# Reading a minibinder's interface with NsrR

The starting design is an 83-residue helical minibinder that lies against NsrR, an HTH-type transcriptional repressor from Gammaproteobacteria. All structures and binding effects here are computed, and none has been measured.

Target sequence: MKLSKQTDYAFRTLIFLGHLPEGQLSTIQHICTYYNISSNHVSKVVMHLVRLGYIEAIRGKGGGIRLCMPAKKISLVDVLKQFETTLKPIDCKEQPCRIIRSCKLKGVLEDALQAFIDTLKPYTLADILDEETRAILLVDK

Starting binder: GARRVGRRIVRMAEEVDGQGALDYVIVPVLIYIEDAEYDEELRERLEEIAETADSIQENAKSDEEVKENMEKVLAKARELANQ

Here is the predicted structure of the unmutated complex.
């Protein structure tokens, strides 16, 4: 299974900001430089994270972006669901069933998806931050 | 409408003094683009502003360069404000 680029970049952005001291600002440019990602992609991800209430942009001198809620309140599965719009095994409402009677297949795939979701459900952004990553980010500046 | 959005962007862009403050312009402009579903001309003008700001963000090597190049964003925003 492969997450979309938007989902990948959303988690990278949140992880980067989550490793900063509480309240500390960074910039889209810093994130782009750290991960070697184009600013167009990161800017769009940041815009969506702002709309969703995870990040805020601060104006004025010394402005930038930061988390606007504690990392321990940011559910990994909630973030995933916002950025993975196709997190559904099969859409039986929109498509004719090309492969006959796939009700049994649909059930199995739904169970697998639910197991994936259940695995992520207890985790927050805070659970995936660690001192080794923080040390790396602080050295790189 | 377009005039109001343009005036808001002018106010934000006038305060940009470096990379961090540029984020405060880019993010709302992208939100305006998503919200301008009915108005293709407004979307095109907003996209020009976003592309200009994105170019500054990618190419500027210092806060001073961001500040120096902000007139490019301001010019486009003022055009929108005067429609």
């Amino acid at each position: 299974m492969k997450l979309s680029k938007q989902t990948d970049y959303a988690f990278r952005t949140l992880i980067f900001l989550g490793h900063l001291p509480e309240g500390q600002l960074s910039t889209i440019q810093h994130i782009c430089t750290y991960y070697n990602i184009s600013s167009n992609h990161v800017s769009k991800v940041v815009m969506h994270l702002v709309r969703l209430g995870y990040i805020e942009a601060i104006r004025g001198k010394g402005g930038g972006i930061r988390l606007c809620m504690p990392a321990k309140k940011i559910s990994l599965v909630d973030v995933l669901k916002q950025f993975e719009t196709t997190l559904k095994p099969i859409d039986c409402k929109e498509q004719p069933c090309r492969i006959i009677r796939s009700c049994k297949l649909k059930g199995v795939l739904e169970d697998a998806l639910q197991a994936f979701i259940d695995t992520l459900k207890p985790y927050t952004l805070a659970d995936i931050l660690d001192e080794e990553t923080r040390a790396i980010l602080l050295v790189d500046k | 409408g377009a005039r109001r959005v343009g005036r808001r962007i002018v106010r934000m862009a006038e305060e940009v003094d470096g990379q961090g403050a540029l984020d405060y312009v880019i993010v709302p402009v992208l939100i305006y683009i998503e919200d301008a579903e009915y108005d293709e001309e407004l979307r095109e003008r907003l996209e020009e502003i976003a592309e200009t700001a994105d170019s500054i963000q990618e190419n500027a090597k210092s806060d001073e360069e961001v500040k120096e190049n902000m007139e490019k964003v301001l010019a486009k925003a003022r055009e929108l404000a005067n429609q």

Binder helix 2 supplies most of the interface. Its V27, L30 and I31 gather around target M47, while its E34 and D35 form salt bridges with target R51. Helix 1 and the following loop reach target R59 and K61, and helix 3 hydrogen-bonds to target S39 and S43.

Each step mutates the best design so far and is compared with it. Residues belong to the binder unless marked as the target's.

## Helix 2 and the loop before it

Problem 1. In which direction does A21→S push predicted binding?

Solution. Sharply downward. In helix 2, A21 only grazes target G60 and G63, yet with serine no reliable pose emerges. So light a contact does not explain so large a loss.

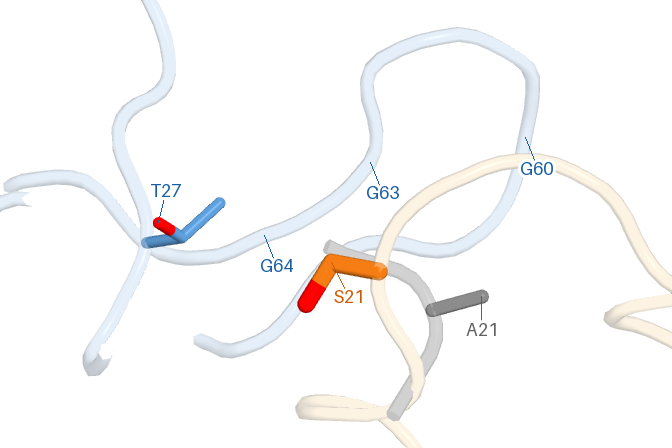
A21→S near target T27, G60, G63 and G64, with the old side chain gray, the new one orange and target residues blue. The close-ups each come from a single predicted structure, whose polar contacts are dashed; the text follows the consensus of the predictions, so the two can differ.

Problem 2. Would D17→E be a step backward for this binder?

Solution. Yes, predicted binding worsens. The loop residue D17 rests against target K61, which glutamate hardly reaches. The charge is unchanged, so the extra length may be a poor fit.

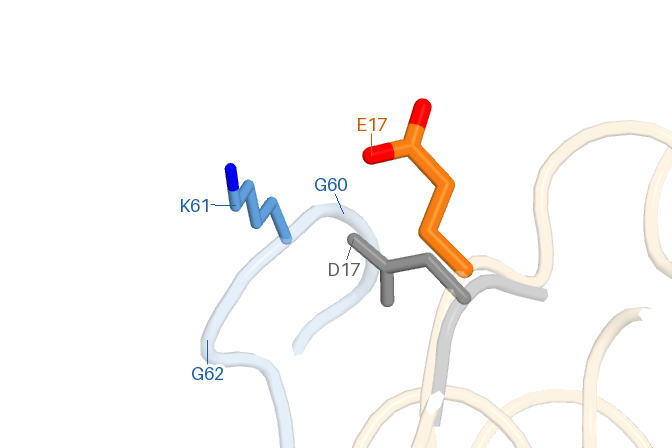
D17→E with target G60, K61 and G62.

Problem 3. Does D23→E/Y24→F give the target a stronger partner?

Solution. No, a much weaker one is predicted, with no dependable pose. In helix 2, D23 contacts target T27 and I28 and hydrogen-bonds to the latter's backbone, while Y24 lies along target A57, I58 and R59. Either the longer acid or the missing hydroxyl could be responsible.

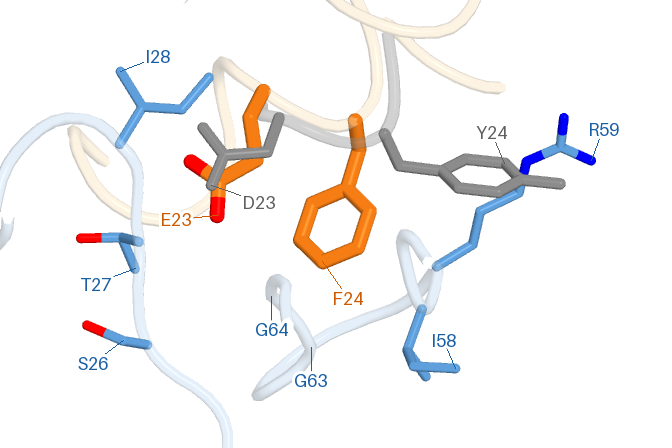
D23→E/Y24→F with target S26 to I28, I58, R59, G63 and G64.

Problem 4. Would A21→L tighten or loosen the grip on the target?

Solution. Loosen it greatly, by prediction. Alanine's light touch on target G60 and G63 gives way to an uncertain pose. Leucine may crowd that loop, although bulk hardly explains the earlier serine result.

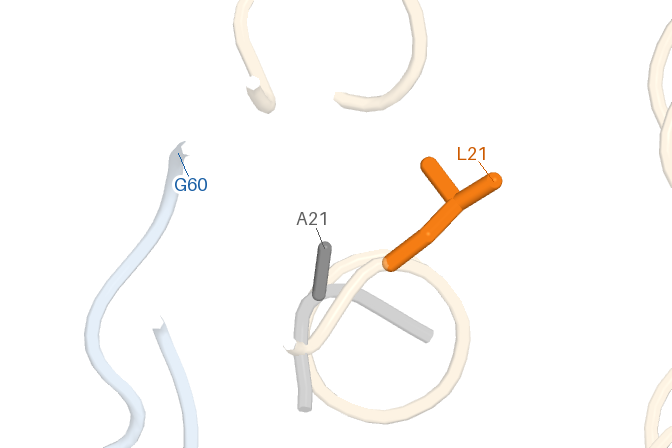
A21→L laid onto the earlier design's pose, beside target G60.

## Helix 3 and the central contacts

Problem 5. How would you describe the impact of D54→L on binding?

Solution. Positive, the prediction says, and L54 is carried forward. In helix 3, D54 hydrogen-bonds to target S39, whereas leucine brushes target S39, N40 and S43. The bond from E58 to target S39 also disappears. The contacts offer little explanation, but an uncharged side chain may be easier to shield from water here.

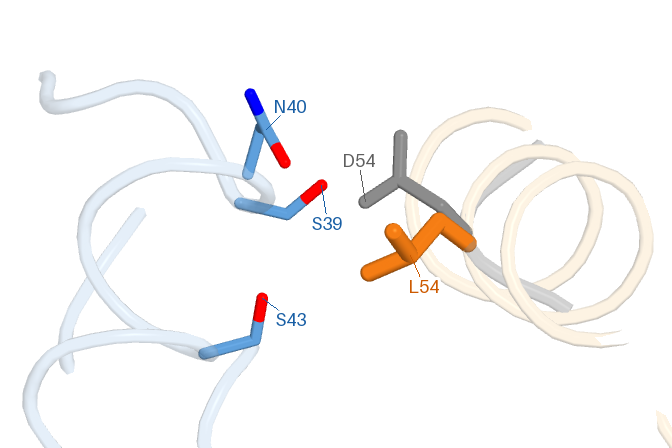
D54→L with target S39, N40 and S43.

Problem 6. Is D23→E/V27→A likely to harm binding?

Solution. Yes, severe harm is predicted, and the pose becomes unreliable. Alanine shortens the side chain that meets target M47 and V50, and glutamate may misplace the bond to target I28's backbone. D23→E is shared with step 3, which makes it suspect, but it is never tested alone.

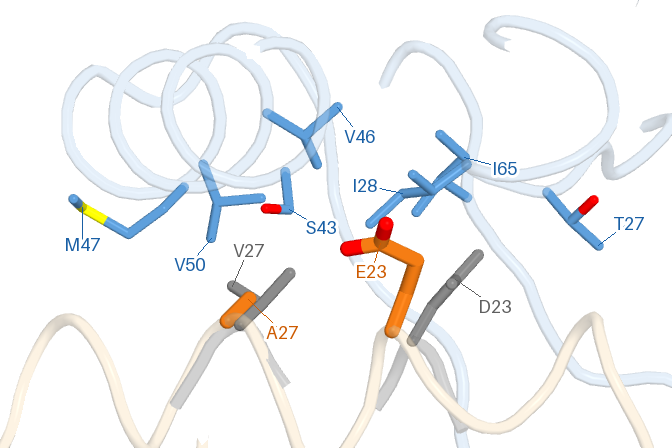
D23→E/V27→A laid onto the earlier design's pose, with target T27, I28, S43, V46, M47, V50 and I65.

Problem 7. Which way does D17→L push predicted binding?

Solution. Far downward, leaving no trustworthy pose. Leucine removes the negative charge beside target K61. Taken with the glutamate result, this suggests that both charge and short reach matter in this loop.

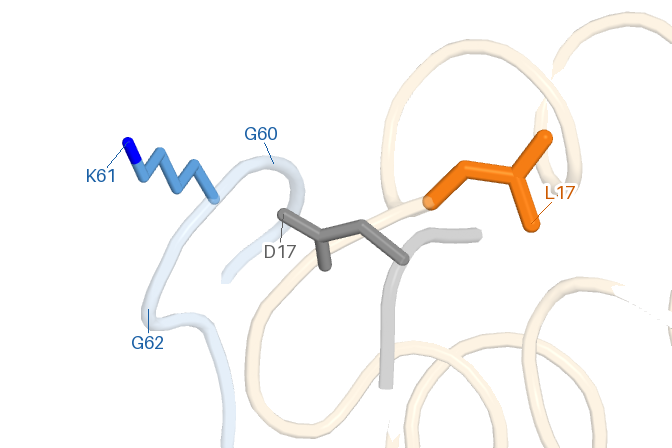
D17→L laid onto the earlier design's pose, with target G60, K61 and G62.

Problem 8. With L54 in place, would A21→S be a step backward?

Solution. No, a predicted step forward, and S21 is kept. Like alanine, serine just skims target G60 and G63, while Q57 regains a hydrogen bond to target S43. The same mutation fares badly in step 1, so its effect appears to depend on the rest of the binder.

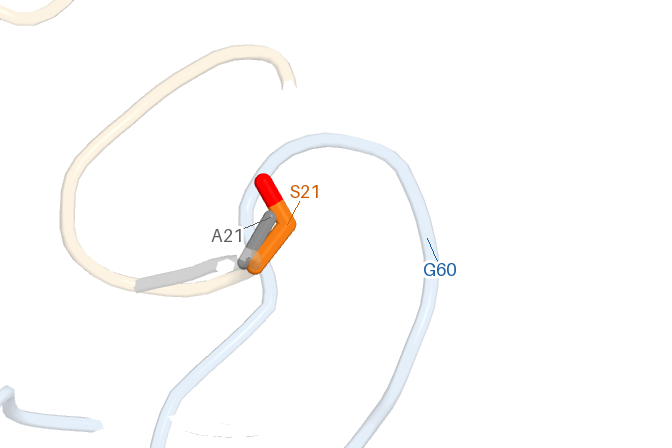
A21→S beside target G60.

Problem 9. Does Y24→T/E58→D make a stronger partner than the best design so far?

Solution. No, a weaker one is predicted. T24 still contacts target A57, I58 and R59, and D58 hydrogen-bonds to target S39, which E58 only grazes at this stage. Threonine may cover the target strand less well than an aromatic ring, but the two effects cannot be separated.

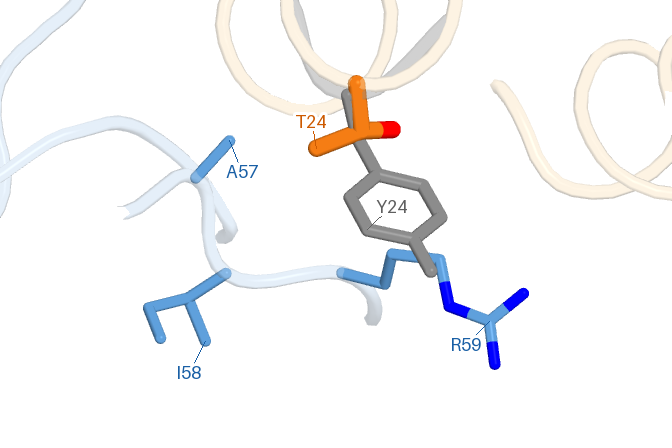
Y24→T with target A57, I58 and R59.

Problem 10. Would R7→K tighten or loosen the modelled grip?

Solution. Loosen it considerably. Neither side chain holds a steady target contact from helix 1. Elsewhere, Q19 leaves target T27 and Q29, and Y24 leaves target A57, while S21, D23 and Q57 gain contacts with target T27, I65 and Q29, respectively. This suggests an indirect shift in seating.

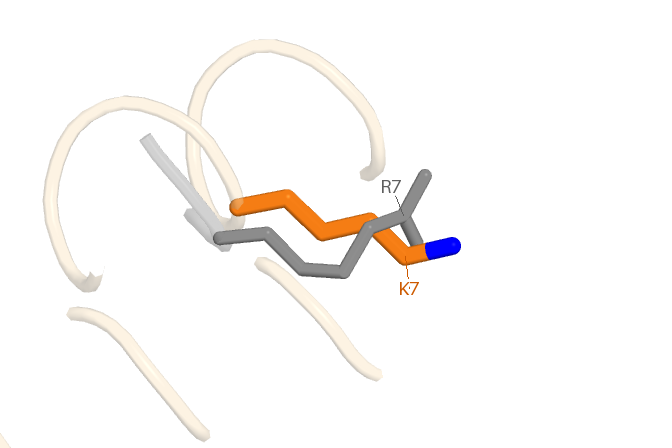
R7→K, with no target residue close enough to draw.

Problem 11. What impact does E58→Q have on binding?

Solution. A strongly negative one is predicted, with no convincing pose. From helix 3, E58 only lightly touches target Q29 and S39. Glutamine keeps the size and drops the charge, so the charge may matter more than those contacts reveal.

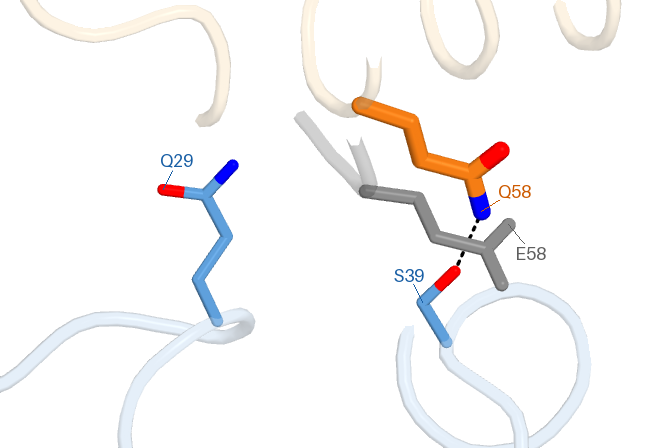
E58→Q with target Q29 and S39.

Problem 12. Is L30→V likely to be harmful?

Solution. Yes, predicted binding falls steeply and no pose is dependable. L30 sits against target S43, K44 and M47. Valine is shorter and less comfortable in a helix, so it may both underfill the site and unsettle helix 2.

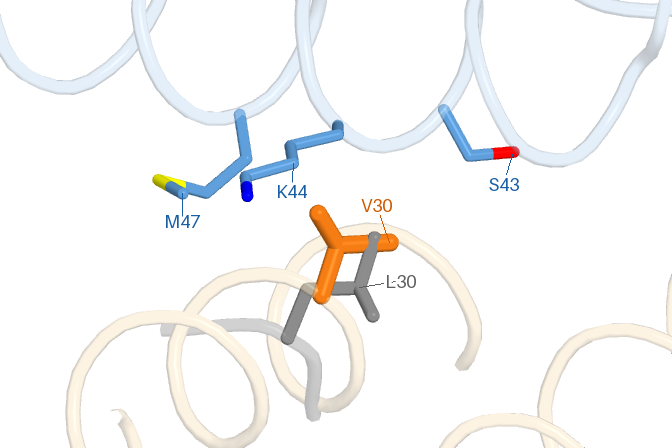
L30→V with target S43, K44 and M47.

## Positions off the binding face

Problem 13. Where does Y38→D send predicted binding?

Solution. Steeply downward. This position, in the loop after helix 2, has no steady target contact with either residue. The contacts leave the loss unexplained, though tyrosine may support the binder's own fold.

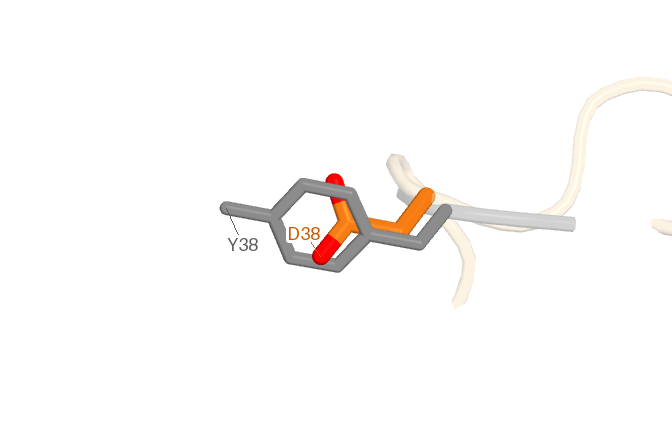
Y38→D, with no target residue near enough to show.

Problem 14. Would R45→E/A75→E set this binder back?

Solution. No, the prediction is more like standing still, and the pair is not kept. These positions in helices 3 and 4 make no lasting target contact before or after, which may be why added negative charge is tolerated.

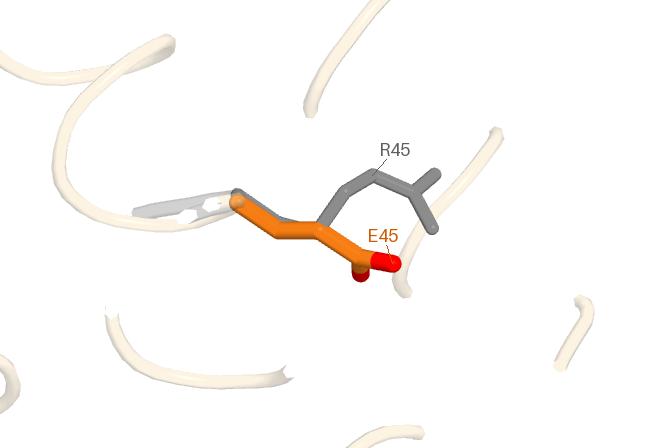
R45→E, with no target residue in drawing range.

Problem 15. Does P28→E/T52→I give the target a stronger partner?

Solution. Yes, a stronger one is predicted, and both mutations are carried forward. Neither position steadily touches the target, before or after. L54 now settles against target N40, although R8 and R11 approach the like charge of target R59. Removing proline could steady helix 2, and isoleucine could improve helix 3's internal packing, but neither mutation can be credited alone.

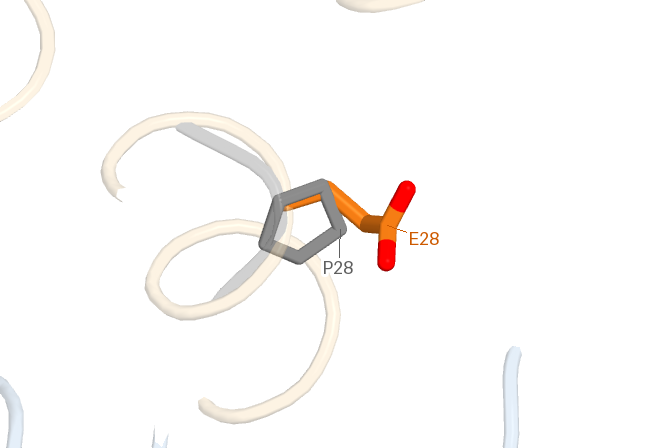
P28→E, with no target residue close enough to draw.

## Along helices 1 and 2

Problem 16. Would Q19→K tighten or loosen the grip?

Solution. Neither, according to the prediction, so Q19 stays. Near the start of helix 2, lysine keeps glutamine's contacts with target T27 and Q29 and adds a hydrogen bond to the latter. Q57 and A60 also gain backbone hydrogen bonds with target Q29. Such bonds may merely replace ones to water.

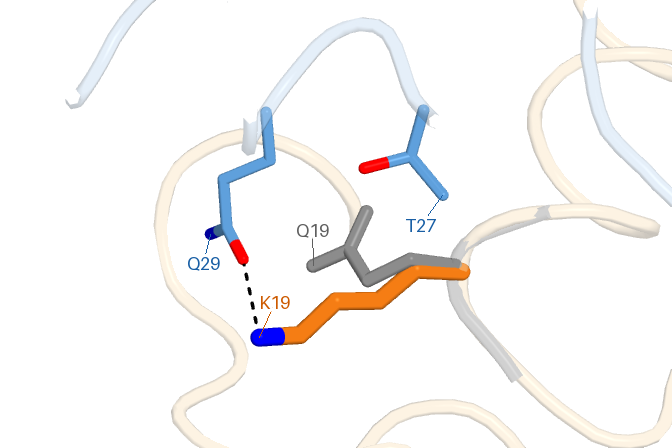
Q19→K with target T27 and Q29.

Problem 17. How would you describe the impact of Q19→A/L30→P?

Solution. Strongly negative, by prediction. A19 retains target Q29 but loses target T27, and P30 retains target M47 but loses target S43 and K44. V27 and I31 both leave target M47, with V27 gaining target A57. Proline plausibly distorts helix 2, though alanine may contribute to the loss.

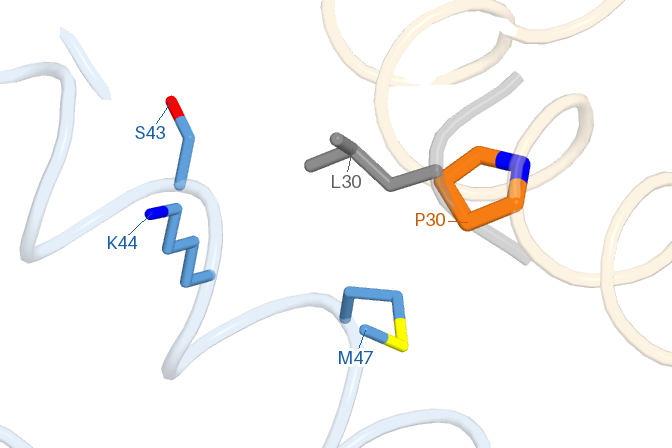
L30→P with target S43, K44 and M47.

Problem 18. Is D23→N likely to harm binding?

Solution. No, it is predicted to be neutral, and D23 stays. Asparagine preserves the contacts with target T27 and I28, including the backbone hydrogen bond. Length and hydrogen bonding seem to matter more here than charge.

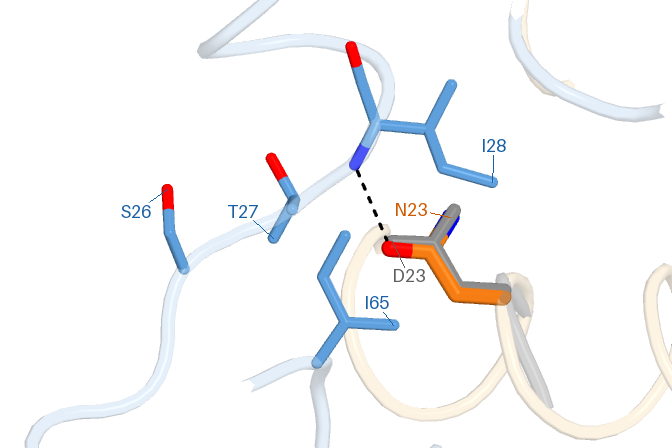
D23→N with target S26, T27, I28 and I65.

Problem 19. In which direction does E15→R push predicted binding?

Solution. Nowhere much, so E15 remains. Its salt bridge from helix 1 to target R59 becomes a meeting of like charges, while R8 and R11 are no longer close to that target arginine. The changes may offset each other, or the bridge may contribute little.

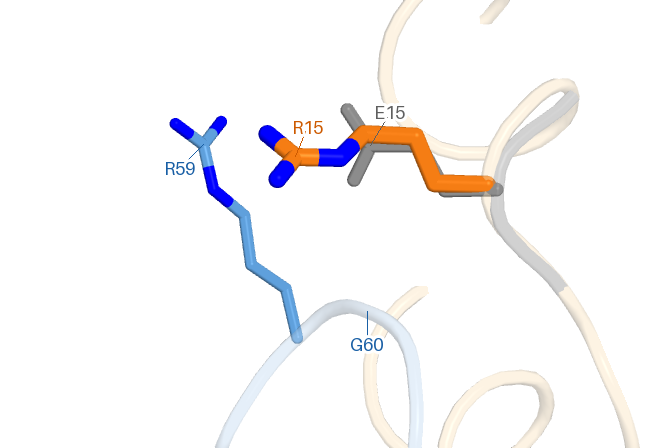
E15→R with target R59 and G60.

## What NsrR wants from a binder

The best design overall comes from step 15 and carries A21→S/P28→E/T52→I/D54→L. It has a confidently modelled interface and is predicted to bind far better than the start.

Final binder: GARRVGRRIVRMAEEVDGQGSLDYVIVEVLIYIEDAEYDEELRERLEEIAEIALSIQENAKSDEEVKENMEKVLAKARELANQ

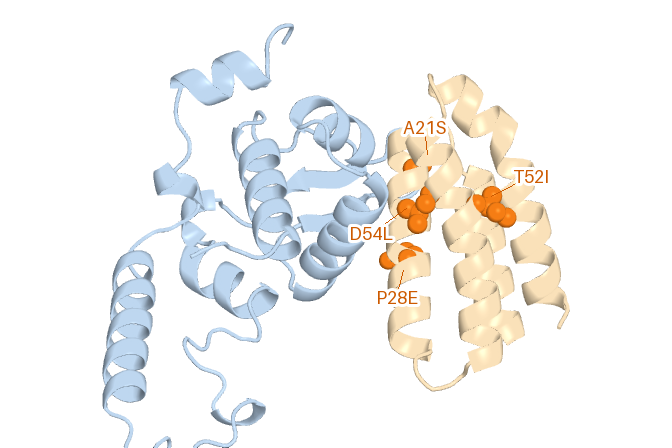
The final complex, with the target pale blue, the binder pale orange and side chains that differ from the start as orange spheres.

The predictions favor an unbroken helix 2 presenting nonpolar V27, L30 and I31 around target M47, with leucine's full reach at 30. Beside them, E34 hydrogen-bonds to target H48, and E34 and D35 pair with target R51, though I31 and these acids are never varied. Y24 covers the target strand, and neither design that replaces it fares well.

Short polar side chains are favored nearby: aspartate at 17 beside target K61, aspartate or asparagine at 23 for target I28's backbone, and serine at 21 once L54 is present. On helix 3, the preferred arrangement has leucine at 54 against target N40, Q57 bonding to target S39 and S43, and glutamate at 58 bonding to target S39. Positions 15 and 19 tolerate a positive charge.

The predictions argue against leucine at 17 or 21, glutamate at 17 and possibly 23, valine or proline at 30, and glutamine at 58. They also favor keeping R7, Y38 and the E28/I52 pair, even though none of these steadily touches the target.